Researcher: What surface does this nanobody cover on its target, an archaeal ASCH domain-containing protein?

Target: MRFDVECVKQCLIEKGKVFTVRSYCLANANVYVDGVGICRRIRGFEVKQKSDLKKFVKLSGFGSVEEWWDKVSEFYGNKRKWLYLVKRL

Starting nanobody: QVQLQESGGGLVQAGGSLRLSCKASGITVSTYDMTWYRQAPGKERELVALIDSDGDTATVDSVKGRFTISRDNVQNTVYLEMNNLKPEDTAVYYCNADDVSTGEDYWGQGTQVTVSS

This is the structural model for those sequences.
């Protein structure tokens, strides 16, 4: 599982878990994260709008839901998106 | 109000066994990511084992084959069965519930496990 946004990866390293958004609907799995090791990826729900992310900001690596949504929109545009919890094993 | 209450800790000799319980109220354990953590004195809290809402489990390598996480949905309780205990397993063990739909998490108060050599 790749983390291209450094603040998200740093949150996983420092706090042991992070909420992140991907454009694929994936089953729960053990995944390797480069620079971190083996993690558990747990599927949440489909993200349809910025406000869906508001409650998760403190464990996203971003300073605000606006900053997070801007990055999500840059990567995924109008594609379907899902929230994931990633926990370091 | 959500409460997680750990029990089953204690003093045990090396090679012994314990079963920890985490009884939940205010949430349904089968819909949460339920995790056992432990924290030894002077060390950071570390994940030990989890059971997710799909019922799939994961354990860290240091306890693989010795510790088993399970849950009883009727009793609304999560268990950590610990076998072949070692002094290195001495820690306070915490139950944690993560709600991936809301981003909220909950913690129990912890239960002490002490393994004597």

Modeller: Mostly a face of strands, where the target's positive K17, R40 and K87 lie among hydrophobic I42 and L85, with N28 and L89 in loops. The nanobody's D33, D52, D56, D98 and D105 form salt bridges to those positive residues, while L50 and V100 pack against the face and framework L47 and V60 meet the target's L89. Numbering is sequential along each chain, not an antibody scheme. All structures and effects here are computed, and none is confirmed by experiment.

Researcher: What do D98E and G103D do together?

Modeller: They are predicted to impair binding severely, and the mutant has no reliable pose. In CDR3, D98 bridges the target's K17 and K87 and rests against L85, while G103 skims F19 and F56. A longer acid may overshoot the lysines, or a charge may suit the aromatic rings poorly; the swaps can't be separated.

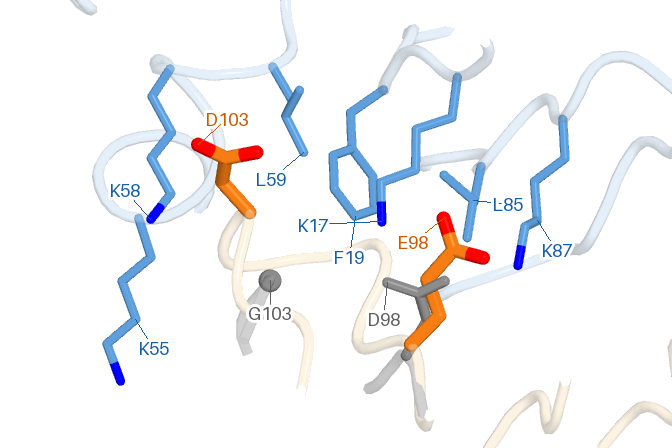
D98E and G103D laid onto the parent pose near K17, F19, L85 and K87, with old side chains gray, new ones orange and target residues blue. Here and below, any dashes link polar atoms that lie close in one sampled model; the discussion ignores those that don't recur across predictions.

Researcher: And D98N alone?

Modeller: The predicted effect is strongly negative, again with no dependable pose. Asparagine keeps aspartate's size but loses its charge, which suggests that the salt bridges to the target's K17 and K87 anchor the complex.

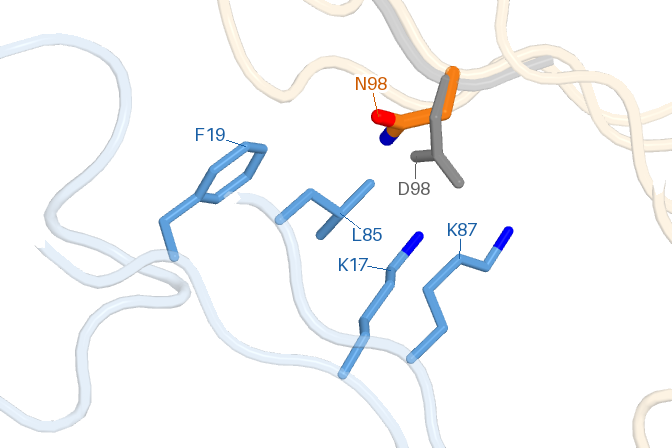
D98N laid onto the parent pose beside the target's K17, F19, L85 and K87.

Researcher: How does D105S fare?

Modeller: It is predicted to improve binding, and becomes the parent sequence. CDR3's D105 formed a salt bridge with the target's K17, which serine only grazes. The contacts don't explain the gain, but this bridge appears dispensable.

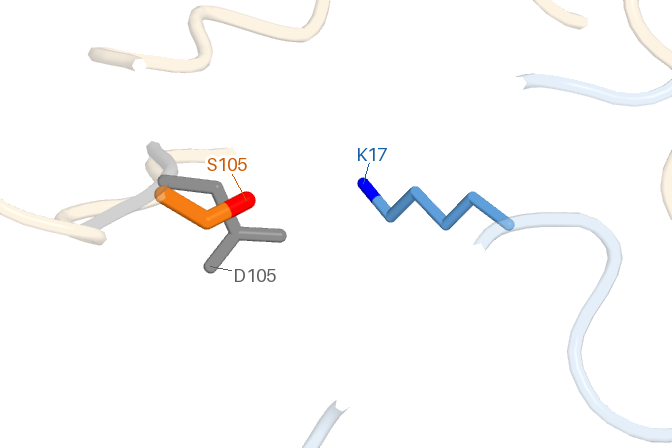
D105S beside the target's K17.

Researcher: What about D56V with S105E?

Modeller: The pair is computed to be highly unfavorable, leaving no credible pose. In this parent sequence, D56 in CDR2 only brushes the target's R40, and S105 brushes K17. Losing such light contacts hardly accounts for the result, and either new side chain could be responsible.

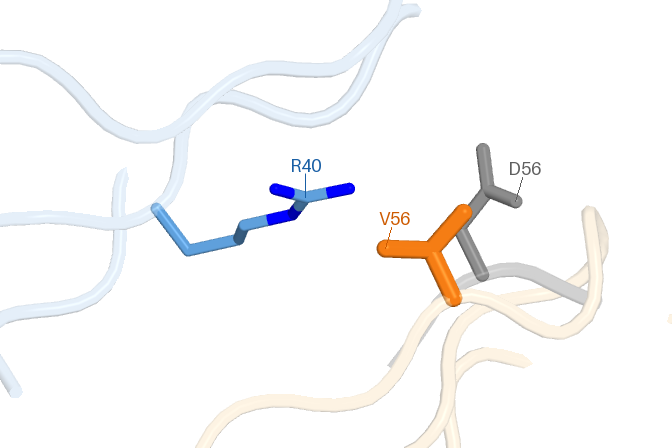
D56V beside the target's R40.

Researcher: N96E with S101R?

Modeller: This mutant is predicted to stabilize the complex, so both CDR3 swaps carry forward. N96 hardly reached the target's K17 and K87, whereas glutamate forms salt bridges with both. R101, like the serine, stays loosely near the target's F45 and F56, and also skims G44. The new charge pairing is the likelier cause, though it isn't isolated.

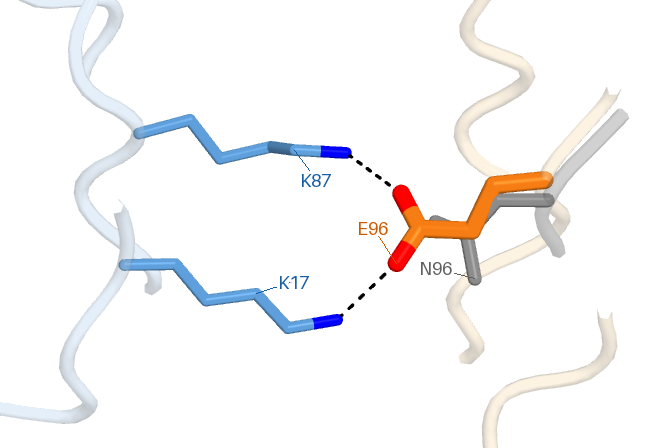
N96E with the target's K17 and K87.

Researcher: What happens with V100G and G103R?

Modeller: The calculation heavily disfavors them and settles on no pose. Glycine removes the valine that lies against the target's G44 and L85, while arginine adds bulk and charge near F19 and F56. Either could upset CDR3.

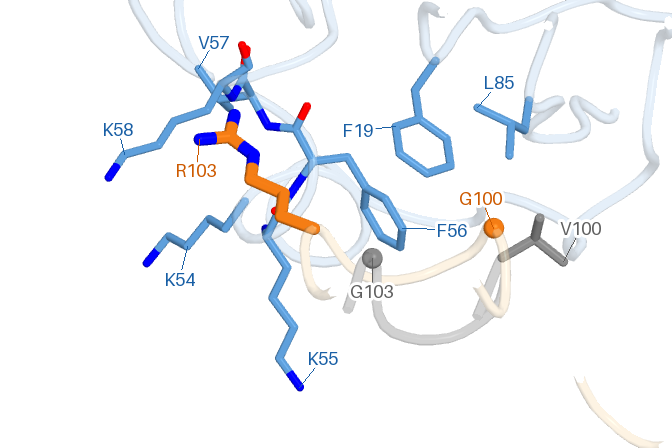
V100G and G103R laid onto the parent pose near the target's F19, K55, F56 and L85.

Researcher: And G103S by itself?

Modeller: It is predicted to impair binding, so glycine stays. Serine actually makes more contact, pressing against the target's F19 and F56 and hydrogen bonding to the backbone of K55. Perhaps the loop needs glycine's backbone freedom, a cost that contacts wouldn't reveal.

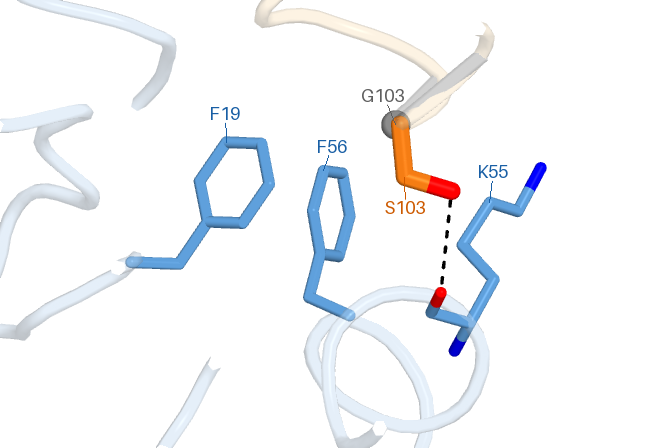
G103S with the target's F19, K55 and F56.

Researcher: L50D with D98Y?

Modeller: They are predicted to destabilize the complex greatly, and no trustworthy pose emerges. L50 in CDR2 loses the hydrophobic side chain that lay along the target's R40, and tyrosine cannot form salt bridges with K17 and K87. Given D98N, losing that charge may be enough.

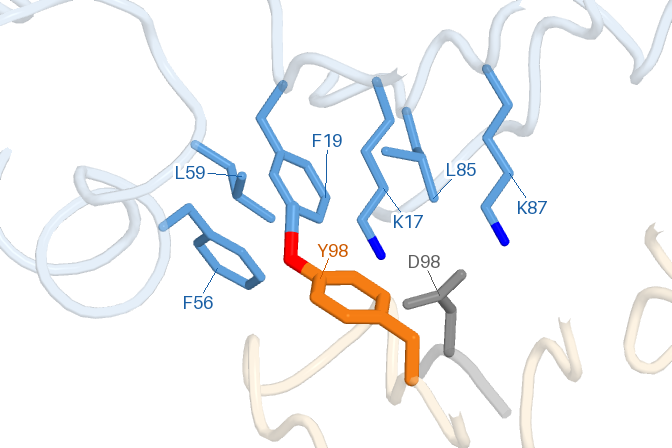
D98Y among the target's K17, F19, L85 and K87.

Researcher: What does D56Q do?

Modeller: The predicted effect is about neutral, and the parent sequence stands. Glutamine hydrogen bonds to the target's R40, which aspartate only brushed. The new bond may merely offset the lost charge attraction.

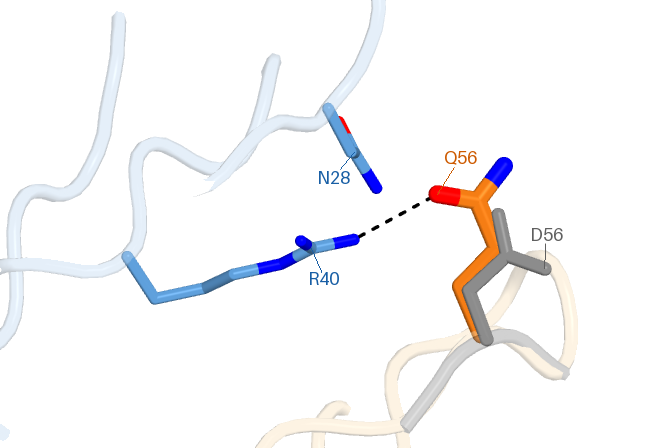
D56Q near the target's N28 and R40.

Researcher: And D52E?

Modeller: It is favored by the calculation and joins the parent sequence. This CDR2 acid keeps its hydrogen bond to the target's N28 and its salt bridge to R40, and now also packs against N28 and I42. The extra methylene seems to improve the fit, even though the nanobody's D54 loses its hydrogen bond to N28.

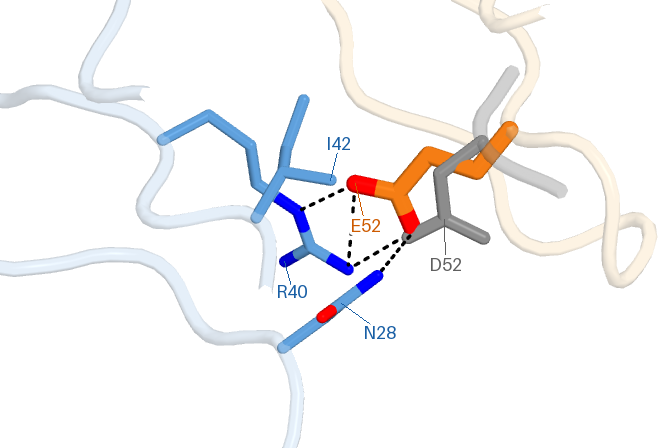
D52E with the target's N28, R40 and I42.

Researcher: How do E52D, T57I and R101Y fare together?

Modeller: The combination is computed to be unfavorable. Aspartate gives up the packing against the target's N28 and I42, a plausible cost given D52E. Position 57 makes no lasting contact either way. Y101 settles against the target's F45, while the nanobody's S105 loses a hydrogen bond it had come to make with K17.

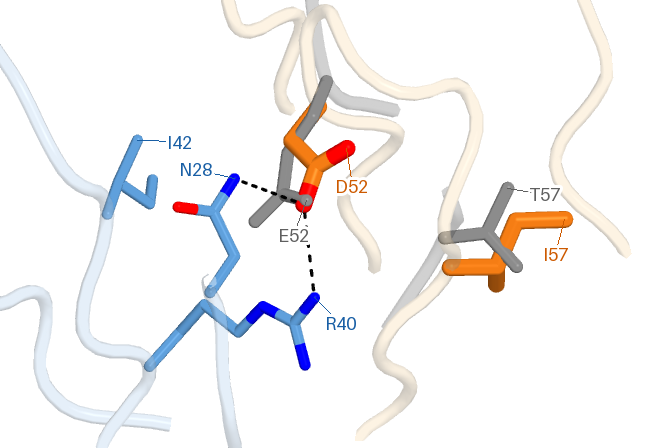
E52D and T57I near the target's N28, R40 and I42.

Researcher: D33S with R101M?

Modeller: The predicted effect is negative. CDR1's D33, which by now only packs against the target's I42, becomes a serine that scarcely reaches it. Methionine meets F45 more closely than arginine did, and S105 again loses its bond to K17. Reduced cover over I42 may contribute, but the blame can't be divided.

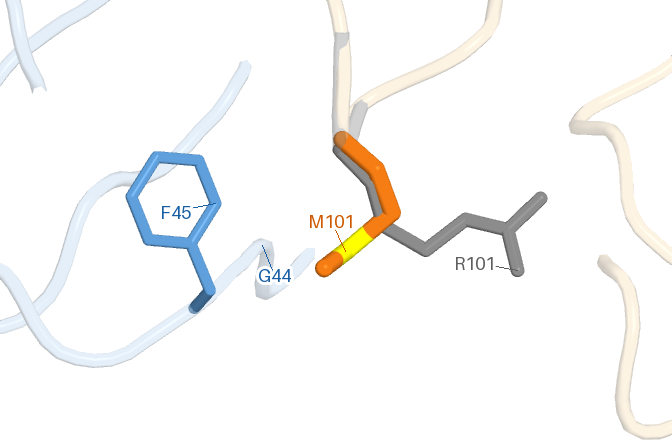
R101M beside the target's G44 and F45.

Researcher: What about R101Y alone?

Modeller: It is disfavored by the calculation. Tyrosine lies against the target's F45, where arginine only skimmed F45 and F56. Closer aromatic contact brings no predicted benefit here, and the contacts don't say why.

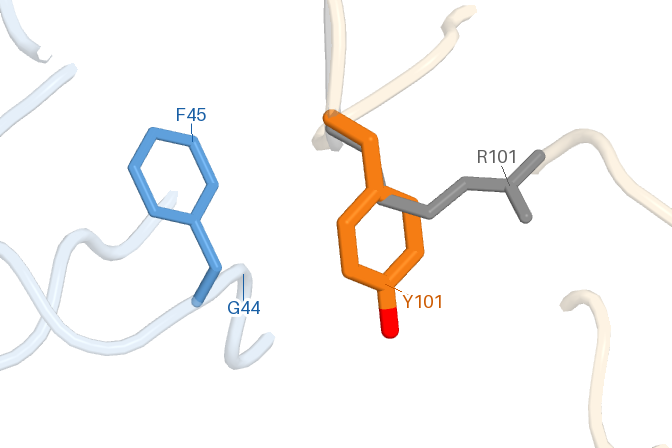
R101Y beside the target's G44 and F45.

Researcher: E52D, E96N and V100T together?

Modeller: They are predicted to impair binding drastically, with no reliable pose. The swaps shorten the acid that packs against the target's N28 and I42, remove the charge that E96 offers K17 and K87, and put a hydroxyl by G44 and L85. Each is a plausible loss.

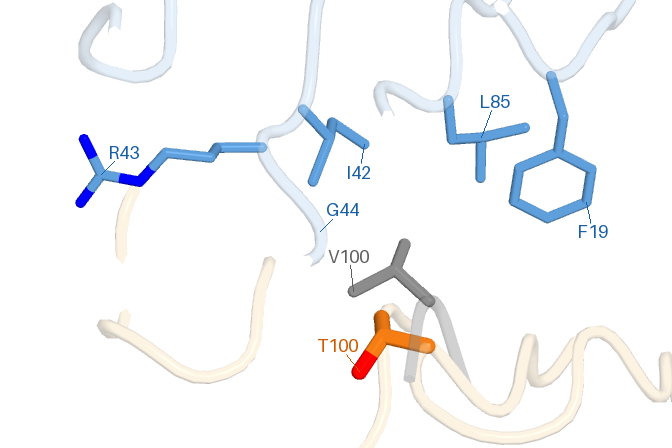
V100T laid onto the parent pose near the target's I42, G44 and L85.

Researcher: And E52P, D98L and V100I?

Modeller: The predicted effect is very negative, and the pose shifts. P52 rests against the target's R40 without the salt bridge or the bond to N28. L98 touches L85 and K87 but cannot pair charges, and I100 moves from G44 and L85 to I42.

The nanobody's Y37 and G103 backbone gain hydrogen bonds to the target's K87 and K17, respectively, while D33 leaves I42, and T35 and L47 leave K87. The new contacts apparently cannot replace the acidic anchors.

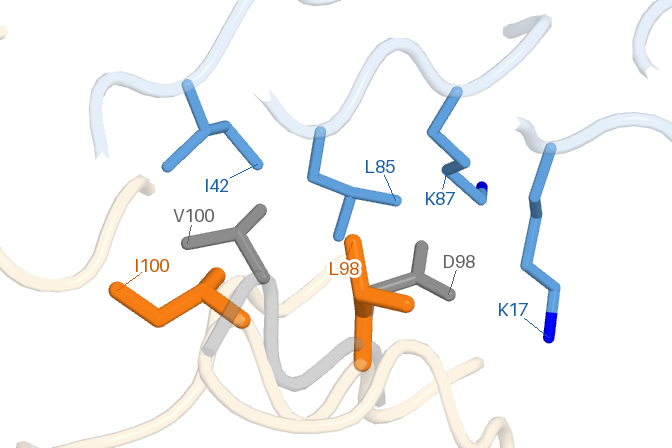
V100I and D98L near the target's K17, I42, L85 and K87, with the old binder laid onto the new pose.

Researcher: What comes of D33E, D56Q and R101Y?

Modeller: This mutant is predicted to improve binding and becomes the parent sequence. E33 keeps the packing against the target's I42, Q56 hydrogen bonds to R40, and Y101 meets F45, while S105 loses its bond to K17. Alone, D56Q was computed to be neutral and R101Y unfavorable, which points to D33E or to the swaps working together.

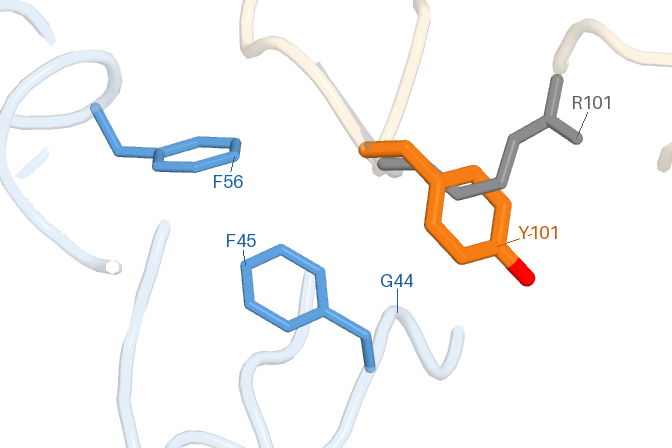
R101Y with the target's G44, F45 and F56.

Researcher: D54T, Y101P and T102I?

Modeller: They are predicted to destabilize the complex badly, and the pose becomes uncertain. D54 only grazed the target's N28, and T102 its K55 and F56, but Y101 lay against F45. Proline removes that ring and constrains the backbone, so it may distort CDR3, though it isn't tested alone.

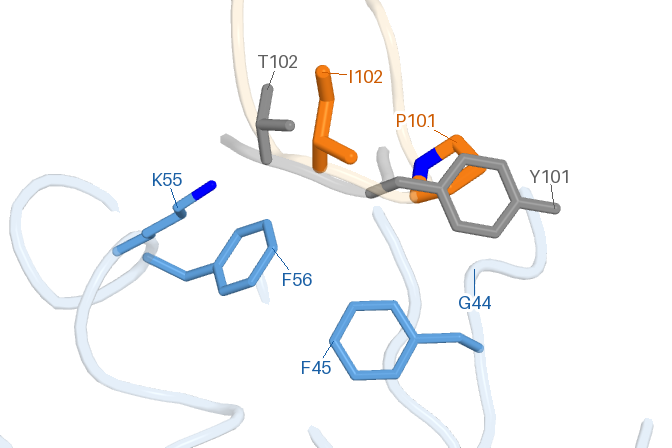
Y101P and T102I near the target's G44, F45, K55 and F56.

Researcher: How about E33H, D98Y and V100R?

Modeller: The set is computed to be deeply unfavorable, with no convincing pose. Histidine replaces the glutamate against the target's I42, tyrosine removes the charge between K17 and K87, and arginine brings a positive charge to G44 and L85. The result fits every other loss of D98, so it says little about the other swaps.

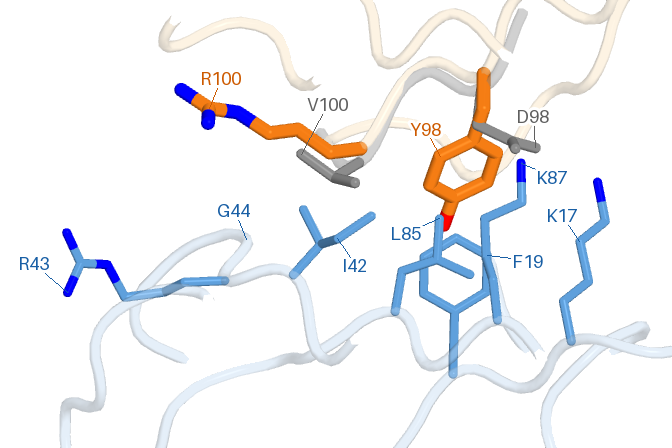
D98Y and V100R laid onto the parent pose near the target's K17, I42, L85 and K87.

Researcher: And E33V, L50I and Y101R?

Modeller: The predicted effect is positive, and all are kept. V33 still packs against the target's I42, I50 still lies along R40, and R101 returns to light contact with F45 and F56. Valine may suit hydrophobic I42, and arginine earlier outperformed tyrosine at 101, but no swap is isolated here.

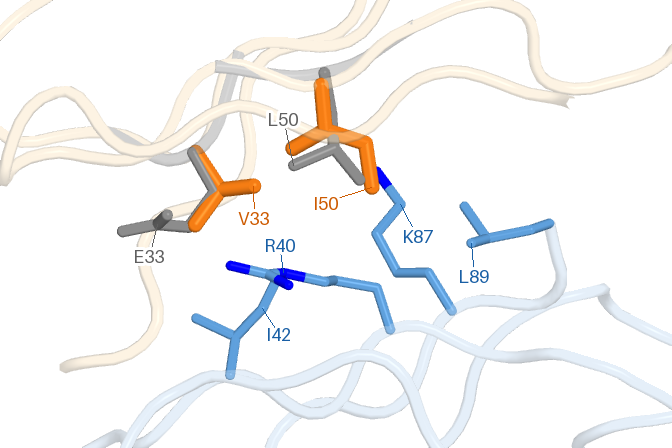
L50I and E33V near the target's R40, I42, K87 and L89.

Researcher: Which design comes out best overall?

Modeller: That last mutant, which has a confidently modelled interface and is predicted to bind far better than the start. Relative to the start, it carries D33V, L50I, D52E, D56Q, N96E, S101R and D105S.

Final nanobody: QVQLQESGGGLVQAGGSLRLSCKASGITVSTYVMTWYRQAPGKERELVAIIESDGQTATVDSVKGRFTISRDNVQNTVYLEMNNLKPEDTAVYYCEADDVRTGESYWGQGTQVTVSS

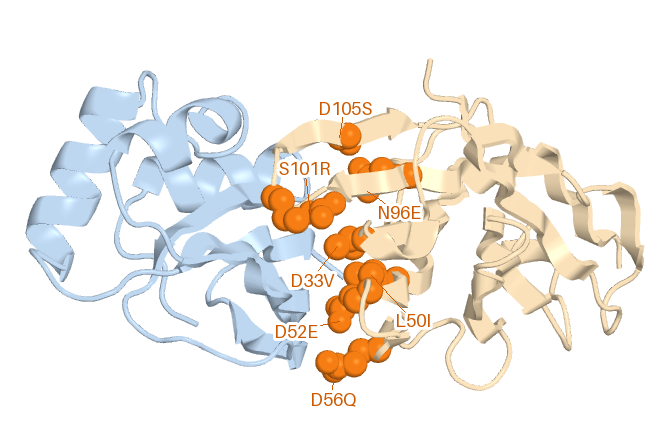
The whole final complex, with the target pale blue, the binder pale orange and side chains that differ from the start as orange spheres.

Researcher: So what does this target want from a binder?

Modeller: The predictions favor well-placed acids surrounded by compact hydrophobic packing. The nanobody's D98 and E96 pair with the target's K17 and K87, and T35 hydrogen bonds to K87. At 52, glutamate is preferred to aspartate, pairing with R40 while reaching N28 and I42. Aliphatic side chains complete the interface: V33 against the target's I42, I50 along R40, V100 over G44 and L85, and framework L47 and V60 against L89. Position 56 accepts aspartate or glutamine.

The predictions argue most against removing the charge at 98. They also favor keeping glycine at 103, arginine over tyrosine at 101 and serine over aspartate at 105. Valine at 100 is worth keeping, though its replacements all came with other swaps. Avoid adding contacts for their own sake: closer packing on the target's F19, F45 and F56 brings no predicted gain by itself.